# Antibody edits on a helix and strand surface of YbaB

The surface covered by this antibody Fv lay on YbaB, a nucleoid-associated protein from Mycobacteriaceae. It consisted of a short strand running into an acidic loop, beside helical stretches that mixed charged and nonpolar side chains. All structures and binding effects described here were computed, and none was measured.

Target sequence: MSECRGDPRQWIREYQDRLEVLGQRAQYVQQTVGLVRGHAKDDVGVAVTVGSGGRIEALDLDESTLSMDARDLSAIITRTIAAAQVNAASQIHSTLHDLTGDGPAMDYVKGYLDGGHLGEGDHLGPDS

Starting design: VH: QVQLVQSGAEVKKPGASVKVSCKASGWSFGAYGIHWVRQAPGQGLEWMGRILIFNGDTKYAPRLQDRVTMTRDTSTSTVYMELSSLRSEDTAVYYCARAEDEGIDYWGQGTTVTVSS VL: DVVMTQSPLSLPVTLGQPASISCKSSQSVTDKHGNSALNWFQQRPGQSPRRLIYWGSQRASGVPDRFSGSGSGTDFTLKISRVEAEDVGVYYCMQYDEPPHTFGQGTRLEIK

Structure prediction before any mutation:
Amino acid sequence: MSECRGDPRQWIREYQDRLEVLGQRAQYVQQTVGLVRGHAKDDVGVAVTVGSGGRIEALDLDESTLSMDARDLSAIITRTIAAAQVNAASQIHSTLHDLTGDGPAMDYVKGYLDGGHLGEGDHLGPDS
Amino acid sequence: QVQLVQSGAEVKKPGASVKVSCKASGWSFGAYGIHWVRQAPGQGLEWMGRILIFNGDTKYAPRLQDRVTMTRDTSTSTVYMELSSLRSEDTAVYYCARAEDEGIDYWGQGTTVTVSS
Amino acid sequence: DVVMTQSPLSLPVTLGQPASISCKSSQSVTDKHGNSALNWFQQRPGQSPRRLIYWGSQRASGVPDRFSGSGSGTDFTLKISRVEAEDVGVYYCMQYDEPPHTFGQGTRLEIK
Repeated sequence: MSECRGDPRQWIREYQDRLEVLGQRAQYVQQTVGLVRGHAKDDVGVAVTVGSGGRIEALDLDESTLSMDARDLSAIITRTIAAAQVNAASQIHSTLHDLTGDGPAMDYVKGYLDGGHLGEGDHLGPDS
Repeated sequence: QVQLVQSGAEVKKPGASVKVSCKASGWSFGAYGIHWVRQAPGQGLEWMGRILIFNGDTKYAPRLQDRVTMTRDTSTSTVYMELSSLRSEDTAVYYCARAEDEGIDYWGQGTTVTVSS
Repeated sequence: DVVMTQSPLSLPVTLGQPASISCKSSQSVTDKHGNSALNWFQQRPGQSPRRLIYWGSQRASGVPDRFSGSGSGTDFTLKISRVEAEDVGVYYCMQYDEPPHTFGQGTRLEIK
């Protein structure tokens, strides 16, 4: 481990290196979370894809659904959207916990970068 | 509130048929499927099949496929399950249940069918 | 048919203690998007089954937070953090990924 007590320029460099690792980690988290998509489908022939923010990106309907009462189809679409959003949230939560919590995600980032082990106060890590 | 109310208990002889009804209320009837699950005395649960309400499409468990028929009447919000060529091992409580992409979410109260000689 | 195997089949538990029930499927019931087609049900004596968990891990509305589900692929677990007297009954897992939909054998939870 580097010495902070001797040369002020040495521990400024070490601090800057830690900030760079944290910046790389934050960018990686943002990119990884942004790639998450939520998916759900219904047996009647409705499928939905949502982005990481819950925005609907695709709605696929089998031809058989076009014969449905509009209110029934609307209800199915609405609940399938909600299901896709739950799927996205679950994947985001798992991804975010792995990358930003005190456990494996932090160890992974440190291992990936060959250095910098300390997580800054991660305000978003509650159990953590 | 979501309710599934089934018809009353039945006593049948081997070789007969039974038709159990399941009346739904409290949701958009056509937006869901109805599944049937049975439970022999002291035994676990066995899936029998399901019907999609909007078009009447059915899928049956292969073990029962040649003896079970499921139908629906959208005007009365009612689903029917008919099991033919009854045997003593068909003695069970028969449940209807609502289902969607999250699986089965609500169950009826059950209908006891007793098959005895 | 997908075989669902529960263990243990009988689970005596002291009040206030945790309980854990395993459910294993003969093939994956988790799709390529991570959605697990797995329910957990509770059947109290003399009653219809009641949904506890959907998608393997999501607690159904009205279910106490002492119930939790976890797992993916072929291995799933239902946990009760602190068993209460009203938890007596039989617990079933069910896969709905592939027809015929199939249940585990059931786990009878009893207070000892």

Numbering is sequential along each chain and follows no antibody scheme. Antibody residues are marked heavy or light, and all others belong to the target. Each mutant was made from the best design so far and compared with it.

## Heavy CDR1 and CDR2

Heavy Y32K was predicted to bind far worse than the starting design. The CDR1 tyrosine had rested against R79 on a target helix, and with lysine the antibody could not be placed reliably. A likely reason is that a ring suited to lying along an arginine gave way to a positive charge that would repel it. Tyrosine stayed.

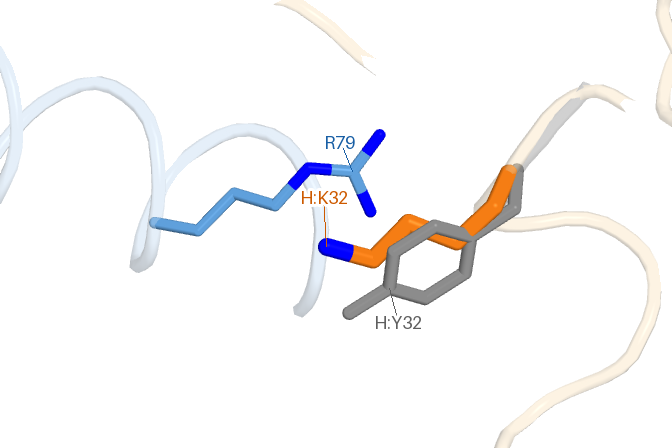
Heavy Y32K laid onto the earlier design's pose near target R79, with the old side chain gray, the new one orange and the target blue. Dashes in these pictures mark polar contacts in a single prediction; only those that persist from model to model count as bonds in the text.

Heavy L52Q, in CDR2, was predicted to bind better and became the best design so far. Leucine had sat against V44 in the target loop, whereas glutamine only grazed it. Loosening a nonpolar contact is not an obvious benefit, so the contacts did not explain this gain.

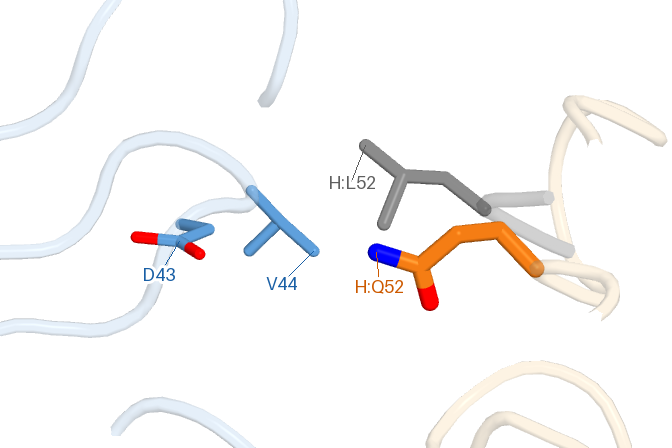
Heavy L52Q with target D43 and V44.

## The nonpolar patches and both CDR1 loops

For heavy F54D + light Q58L, the prediction was far worse binding, and neither edit was kept. In the two CDR2 loops, heavy F54 had covered target V44 and M68, while light Q58 had leaned on V86. The mutant had no trustworthy pose. Putting a carboxylate against valine and methionine was plausibly costly, though the pairing left the blame unassigned.

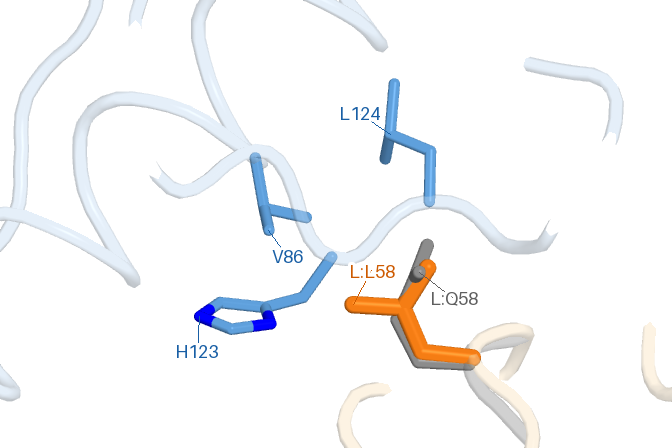
Light Q58L laid onto the earlier design's pose, with target V86, H123 and L124.

Light H33Q was also predicted to bind far worse and was dropped. This CDR1 histidine had lain against H39 on the target strand, with its backbone hydrogen bonded to N87. The mutant's placement was too uncertain to read new contacts. Since glutamine has the same backbone and remains polar, the flat ring may have been what mattered.

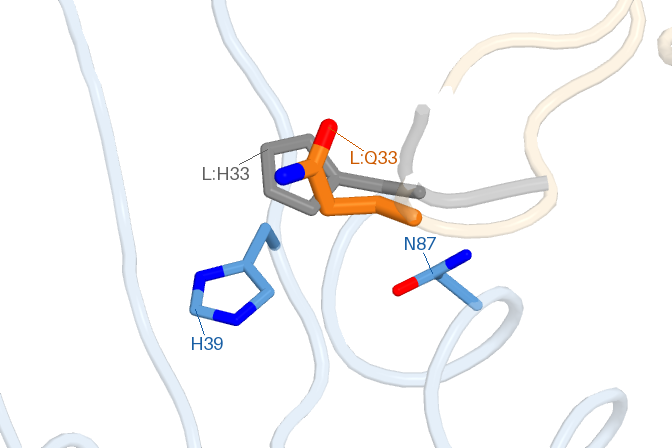
Light H33Q with target H39 and N87.

With heavy G30K, predicted binding became far worse, so glycine remained. It had only brushed target D72 from CDR1, and the lysine mutant settled into no reliable arrangement. Lysine might seem a good partner for aspartate, but glycine permits tight spacing and unusual backbone angles, either of which this loop may have needed.

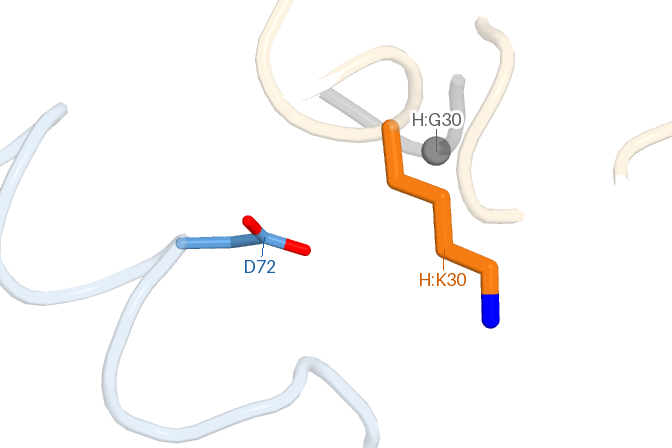
Heavy G30K with target D72.

## Around the acidic loop

Heavy Q52L + heavy D101T + light P99W was predicted to bind better, and all three edits were carried forward. Heavy D101, in CDR3, had touched target D42 and hydrogen bonded to the backbone of D43, holding its negative charge near both acids. Threonine hydrogen bonded to D42 through side chain and backbone, and fitted against K41 and A83. In light CDR3, tryptophan reached D43 where proline had made no lasting contact, while the restored heavy L52 again met V44.

Elsewhere, heavy R50 gained a salt bridge to D43, heavy F54 reached S64, and light H33 lost its backbone bond to N87. Relief of charge repulsion was a reasonable explanation, but no edit could be credited alone.

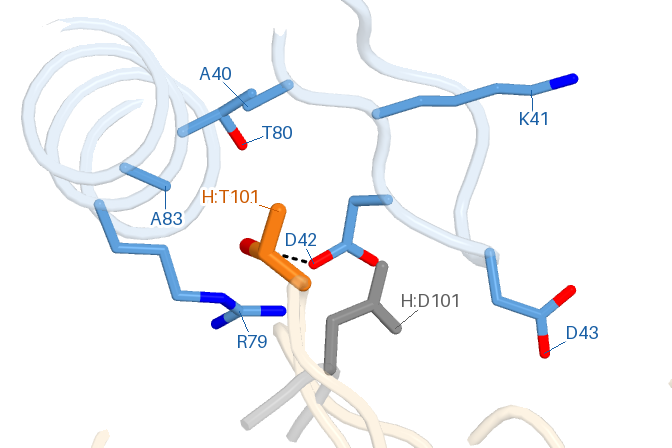
Heavy D101T with target K41, D42, D43 and A83 among the surrounding residues.

Heavy R50K + heavy E100N gave worse predicted binding and was set aside. Lysine in CDR2 preserved the salt bridge to target D43, and asparagine in CDR3 still lay against R79. The losses came nearby: heavy F54 left S64, heavy T101 lost its backbone bond to D42, and light W99 left D43, although light H33 regained its bond to N87. One or both original side chains may have helped position their neighbors.

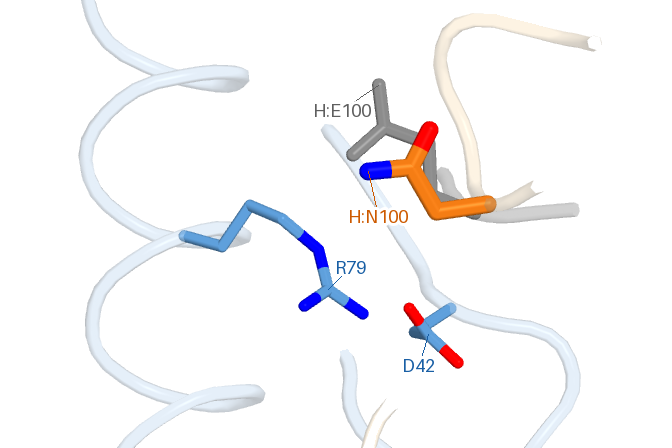
Heavy E100N with target D42 and R79.

## Polar contacts along the helices

Predicted binding was about the same with heavy S28N + heavy Y32W + light Y54F, which was not adopted. Heavy S28 in CDR1 had hydrogen bonded to target D72, whereas asparagine only skimmed R71, D72 and A75. Tryptophan at heavy 32 lost tyrosine's hydrogen bond to R79 but stayed against it. The framework edit at light 54 removed a faint contact with V86, and heavy T101 lost its backbone bond to D42. Set beside heavy Y32K, this suggested that an aromatic face mattered more than the hydroxyl.

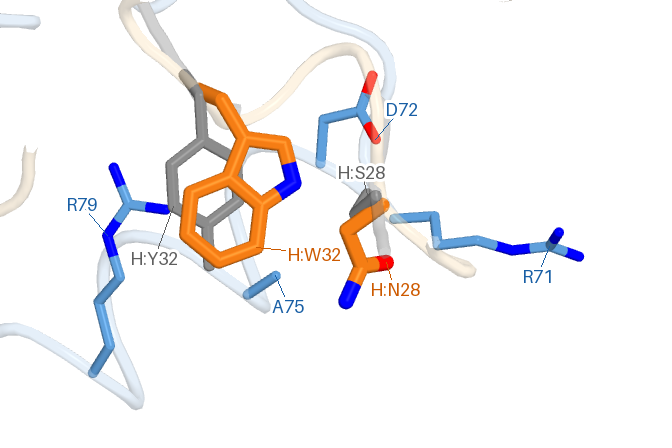
Heavy S28N + heavy Y32W with target R71, D72, A75 and R79.

Light N35I left predicted binding essentially unchanged, and asparagine was retained. This CDR1 residue had hydrogen bonded to target N87 and the backbone of H39, while isoleucine simply nestled against both residues. Polar groups must shed water to bond at an interface, so nonpolar contact may have been an even trade.

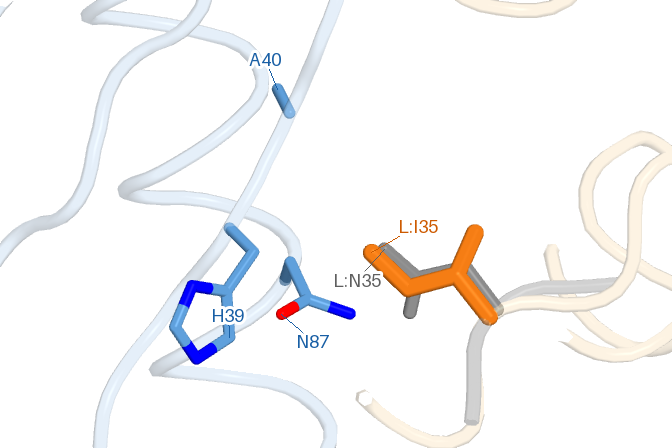
Light N35I with target H39, A40 and N87.

Heavy S28T + light N35L likewise made no clear difference to predicted binding and was not kept. Threonine exchanged serine's hydrogen bond to target D72 for close contact with D72 and A75. Leucine gave up asparagine's bonds and rested on H39. Neither position appeared to depend on its hydrogen bonding.

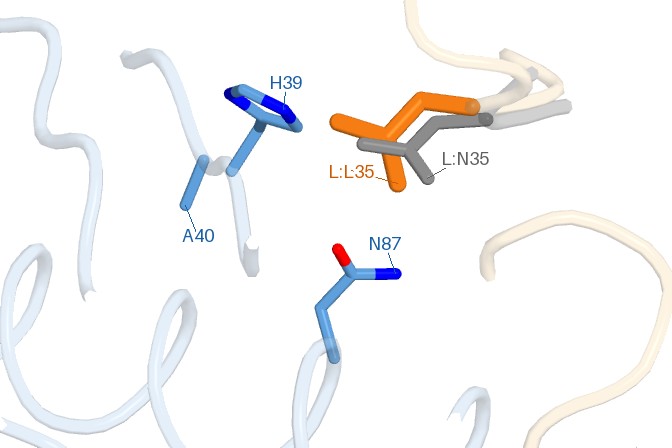
Light N35L with target H39, A40 and N87.

## The strand and its neighboring helix

Heavy E102T + light A37Y was predicted to bind better, making it the best design so far. Neither original residue had made a consistent target contact. Tyrosine in light CDR1 now lay against K41 on the strand, and threonine in heavy CDR3 just reached A83. Heavy T101 added a hydrogen bond to R79 and contact with T80, while light W55 picked up A40. The ring may have filled a gap beside the lysine, and shedding a negative charge may have suited the acidic loop, but these effects were not separated.

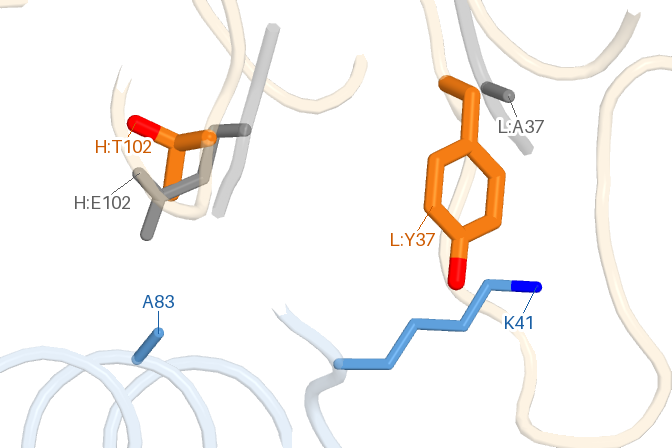
Heavy E102T + light A37Y with target K41 and A83.

Worse binding was predicted for heavy A31V + light Y37R, so both edits were discarded. Valine in heavy CDR1 kept alanine's contacts with target D72 and I76 and its backbone bond to R79. Arginine, unlike tyrosine, hardly reached K41. The antibody shifted, and light Q58 gained a hydrogen bond to S90, but heavy F54 left T65, heavy E100 left R79, and heavy T101 lost its backbone bond to D42. Repulsion between arginine and K41, or valine's extra bulk, could have been responsible.

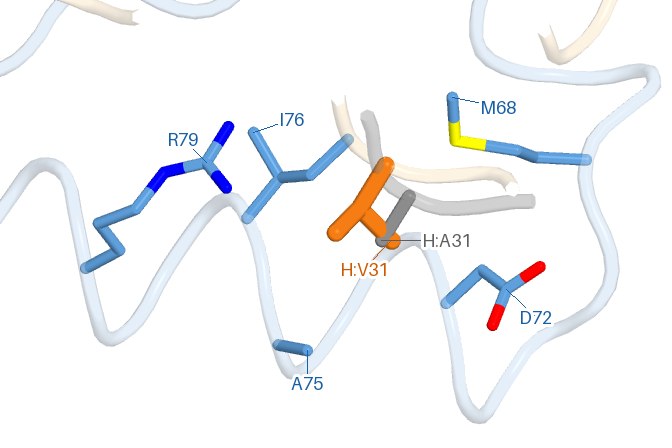
Heavy A31V with target M68, D72, A75, I76 and R79.

## The loops surrounding target D42 to V44

Heavy F54Y + heavy N55L + heavy T101V was predicted to bind far worse and went no further. Valine still touched target D42 and A83, but lacked threonine's hydrogen bonds to D42 and R79 and its contact with T80. In CDR2, tyrosine held V44 and M68 and bonded to the V44 backbone, yet lost S64 and T65. Leucine at heavy 55 remained marginal, like asparagine.

The pose moved, giving heavy E100 a salt bridge to R79 and taking light W55 off A40 and N87. Valine is nearly threonine's shape without the hydroxyl, making that group a plausible cause, although the other edits could have contributed.

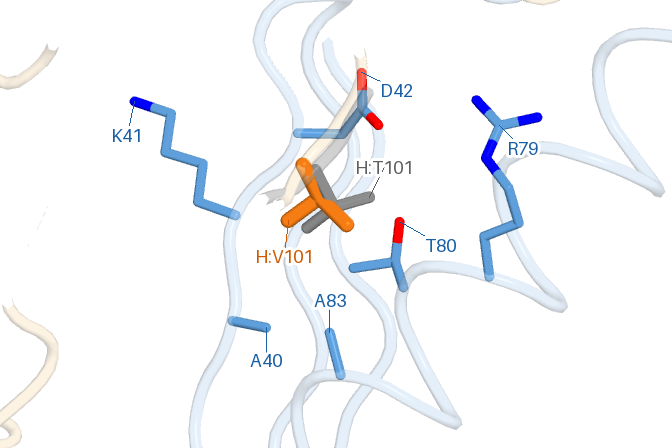
Heavy T101V with target A40, K41, D42, R79, T80 and A83.

With heavy R50N + light Y37F, the antibody was predicted to bind worse, and the pair was rejected. Short, neutral asparagine lost the salt bridge to target D43, and phenylalanine did not maintain tyrosine's contact with K41. As the pose changed, heavy F54 left T65, heavy T101 left T80, and light W99 left D43. The missing charge pair probably mattered, but the tyrosine hydroxyl may also have played a part.

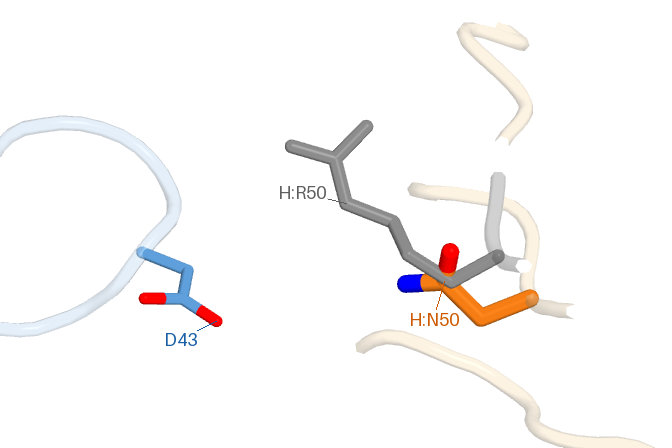
Heavy R50N with target D43.

Heavy W27Y + heavy N55I + light W99P made predicted binding far worse and was not carried forward. Neither ring at heavy 27 in CDR1 held a stable target contact, and heavy 55 lost only a glancing touch with S64. Proline removed the light chain tryptophan's contact with D43. In the altered pose, heavy R50 lost its salt bridge, and heavy L52 and heavy F54 both came off V44. New contacts from heavy F54 to S67 and heavy E100 to R79, the latter a salt bridge, did not compensate. Light W99 may have steadied this region, though the heavy edits could have reshaped their own loops.

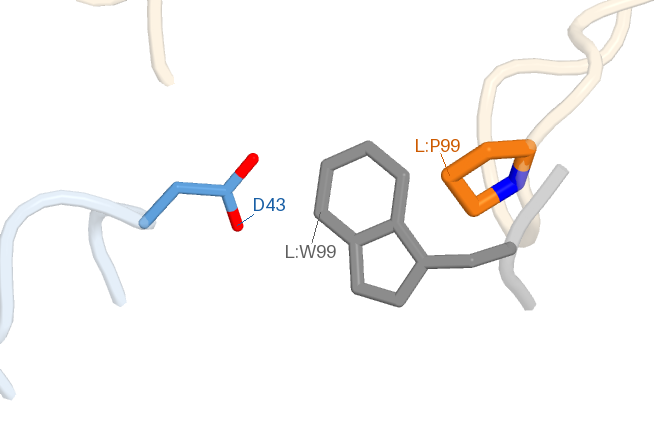
Light W99P with target D43.

## The helix at target D72 and V86

Heavy G30R was predicted to bind worse, and glycine again stayed. Arginine formed a salt bridge with target D72, where glycine had only skirted D72 and M68. However, heavy T101 lost its hydrogen bond to R79, and light Q58 came off V86. Together with the lysine mutant, this suggested that a long positive side chain here disturbed the wider fit more than a charge pair could repay.

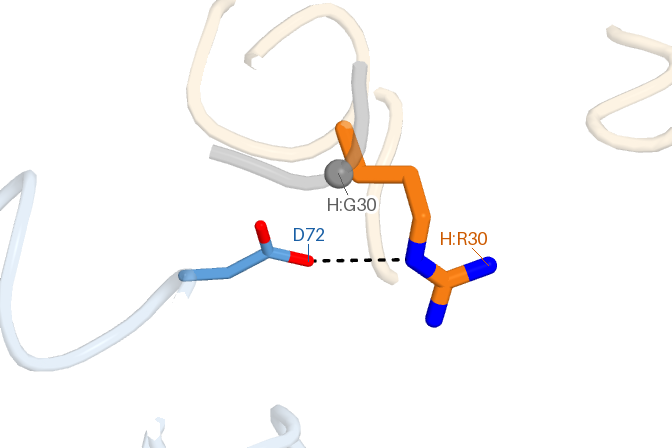
Heavy G30R with target D72.

Light W55V was predicted to bind about as well as the best design so far and did not replace it. The CDR2 tryptophan had spread across target A40, A83, V86 and N87, whereas valine made no persistent contact. The contacts did not explain this tolerance, a reminder that a broad footprint need not mean a large contribution.

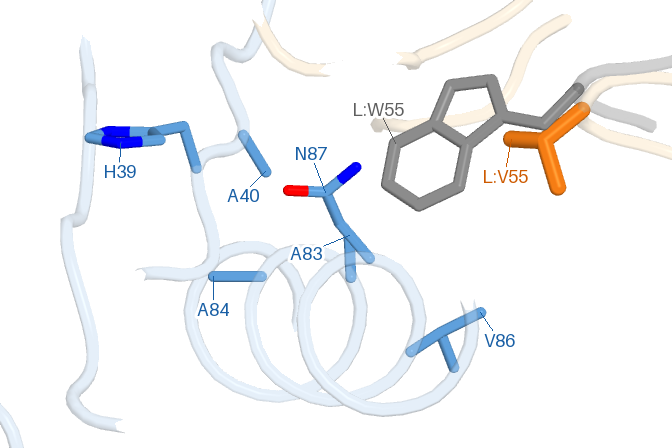
Light W55V with target H39, A40, A83, A84, V86 and N87.

## The interface as a whole

The best design overall carried heavy D101T + heavy E102T + light A37Y + light P99W, with heavy 52 back at leucine. It was predicted to bind far better than the starting design, and its interface was modelled with moderate confidence.

Final design: VH: QVQLVQSGAEVKKPGASVKVSCKASGWSFGAYGIHWVRQAPGQGLEWMGRILIFNGDTKYAPRLQDRVTMTRDTSTSTVYMELSSLRSEDTAVYYCARAETTGIDYWGQGTTVTVSS VL: DVVMTQSPLSLPVTLGQPASISCKSSQSVTDKHGNSYLNWFQQRPGQSPRRLIYWGSQRASGVPDRFSGSGSGTDFTLKISRVEAEDVGVYYCMQYDEWPHTFGQGTRLEIK

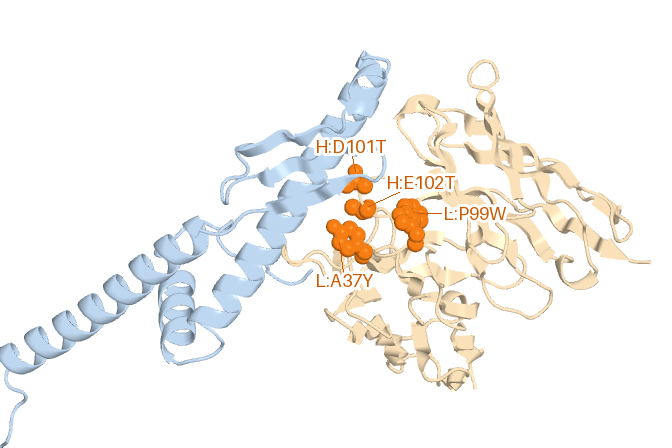
The whole final complex, with the target pale blue, the antibody pale orange and side chains that differ from the start as orange spheres.

Around target K41 to V44, the predictions favored a small, neutral hydrogen bonding residue at heavy 101, arginine at heavy 50 for D43, tryptophan at light 99, and tyrosine at light 37 together with threonine at heavy 102. Phenylalanine at heavy 54 suited the V44 and M68 patch. These preferences came from combined edits, so each remained an inference. Single edits supported an aromatic ring at heavy 32 against R79, histidine at light 33 against H39, and glycine at heavy 30. Heavy 28, heavy 52, light 35 and light 55 allowed more freedom.

The predictions argued against acids facing the acidic loop or the nonpolar patch, positive side chains beside R79 or K41, long basic residues at heavy 30, and loss of the hydroxyl at heavy 101.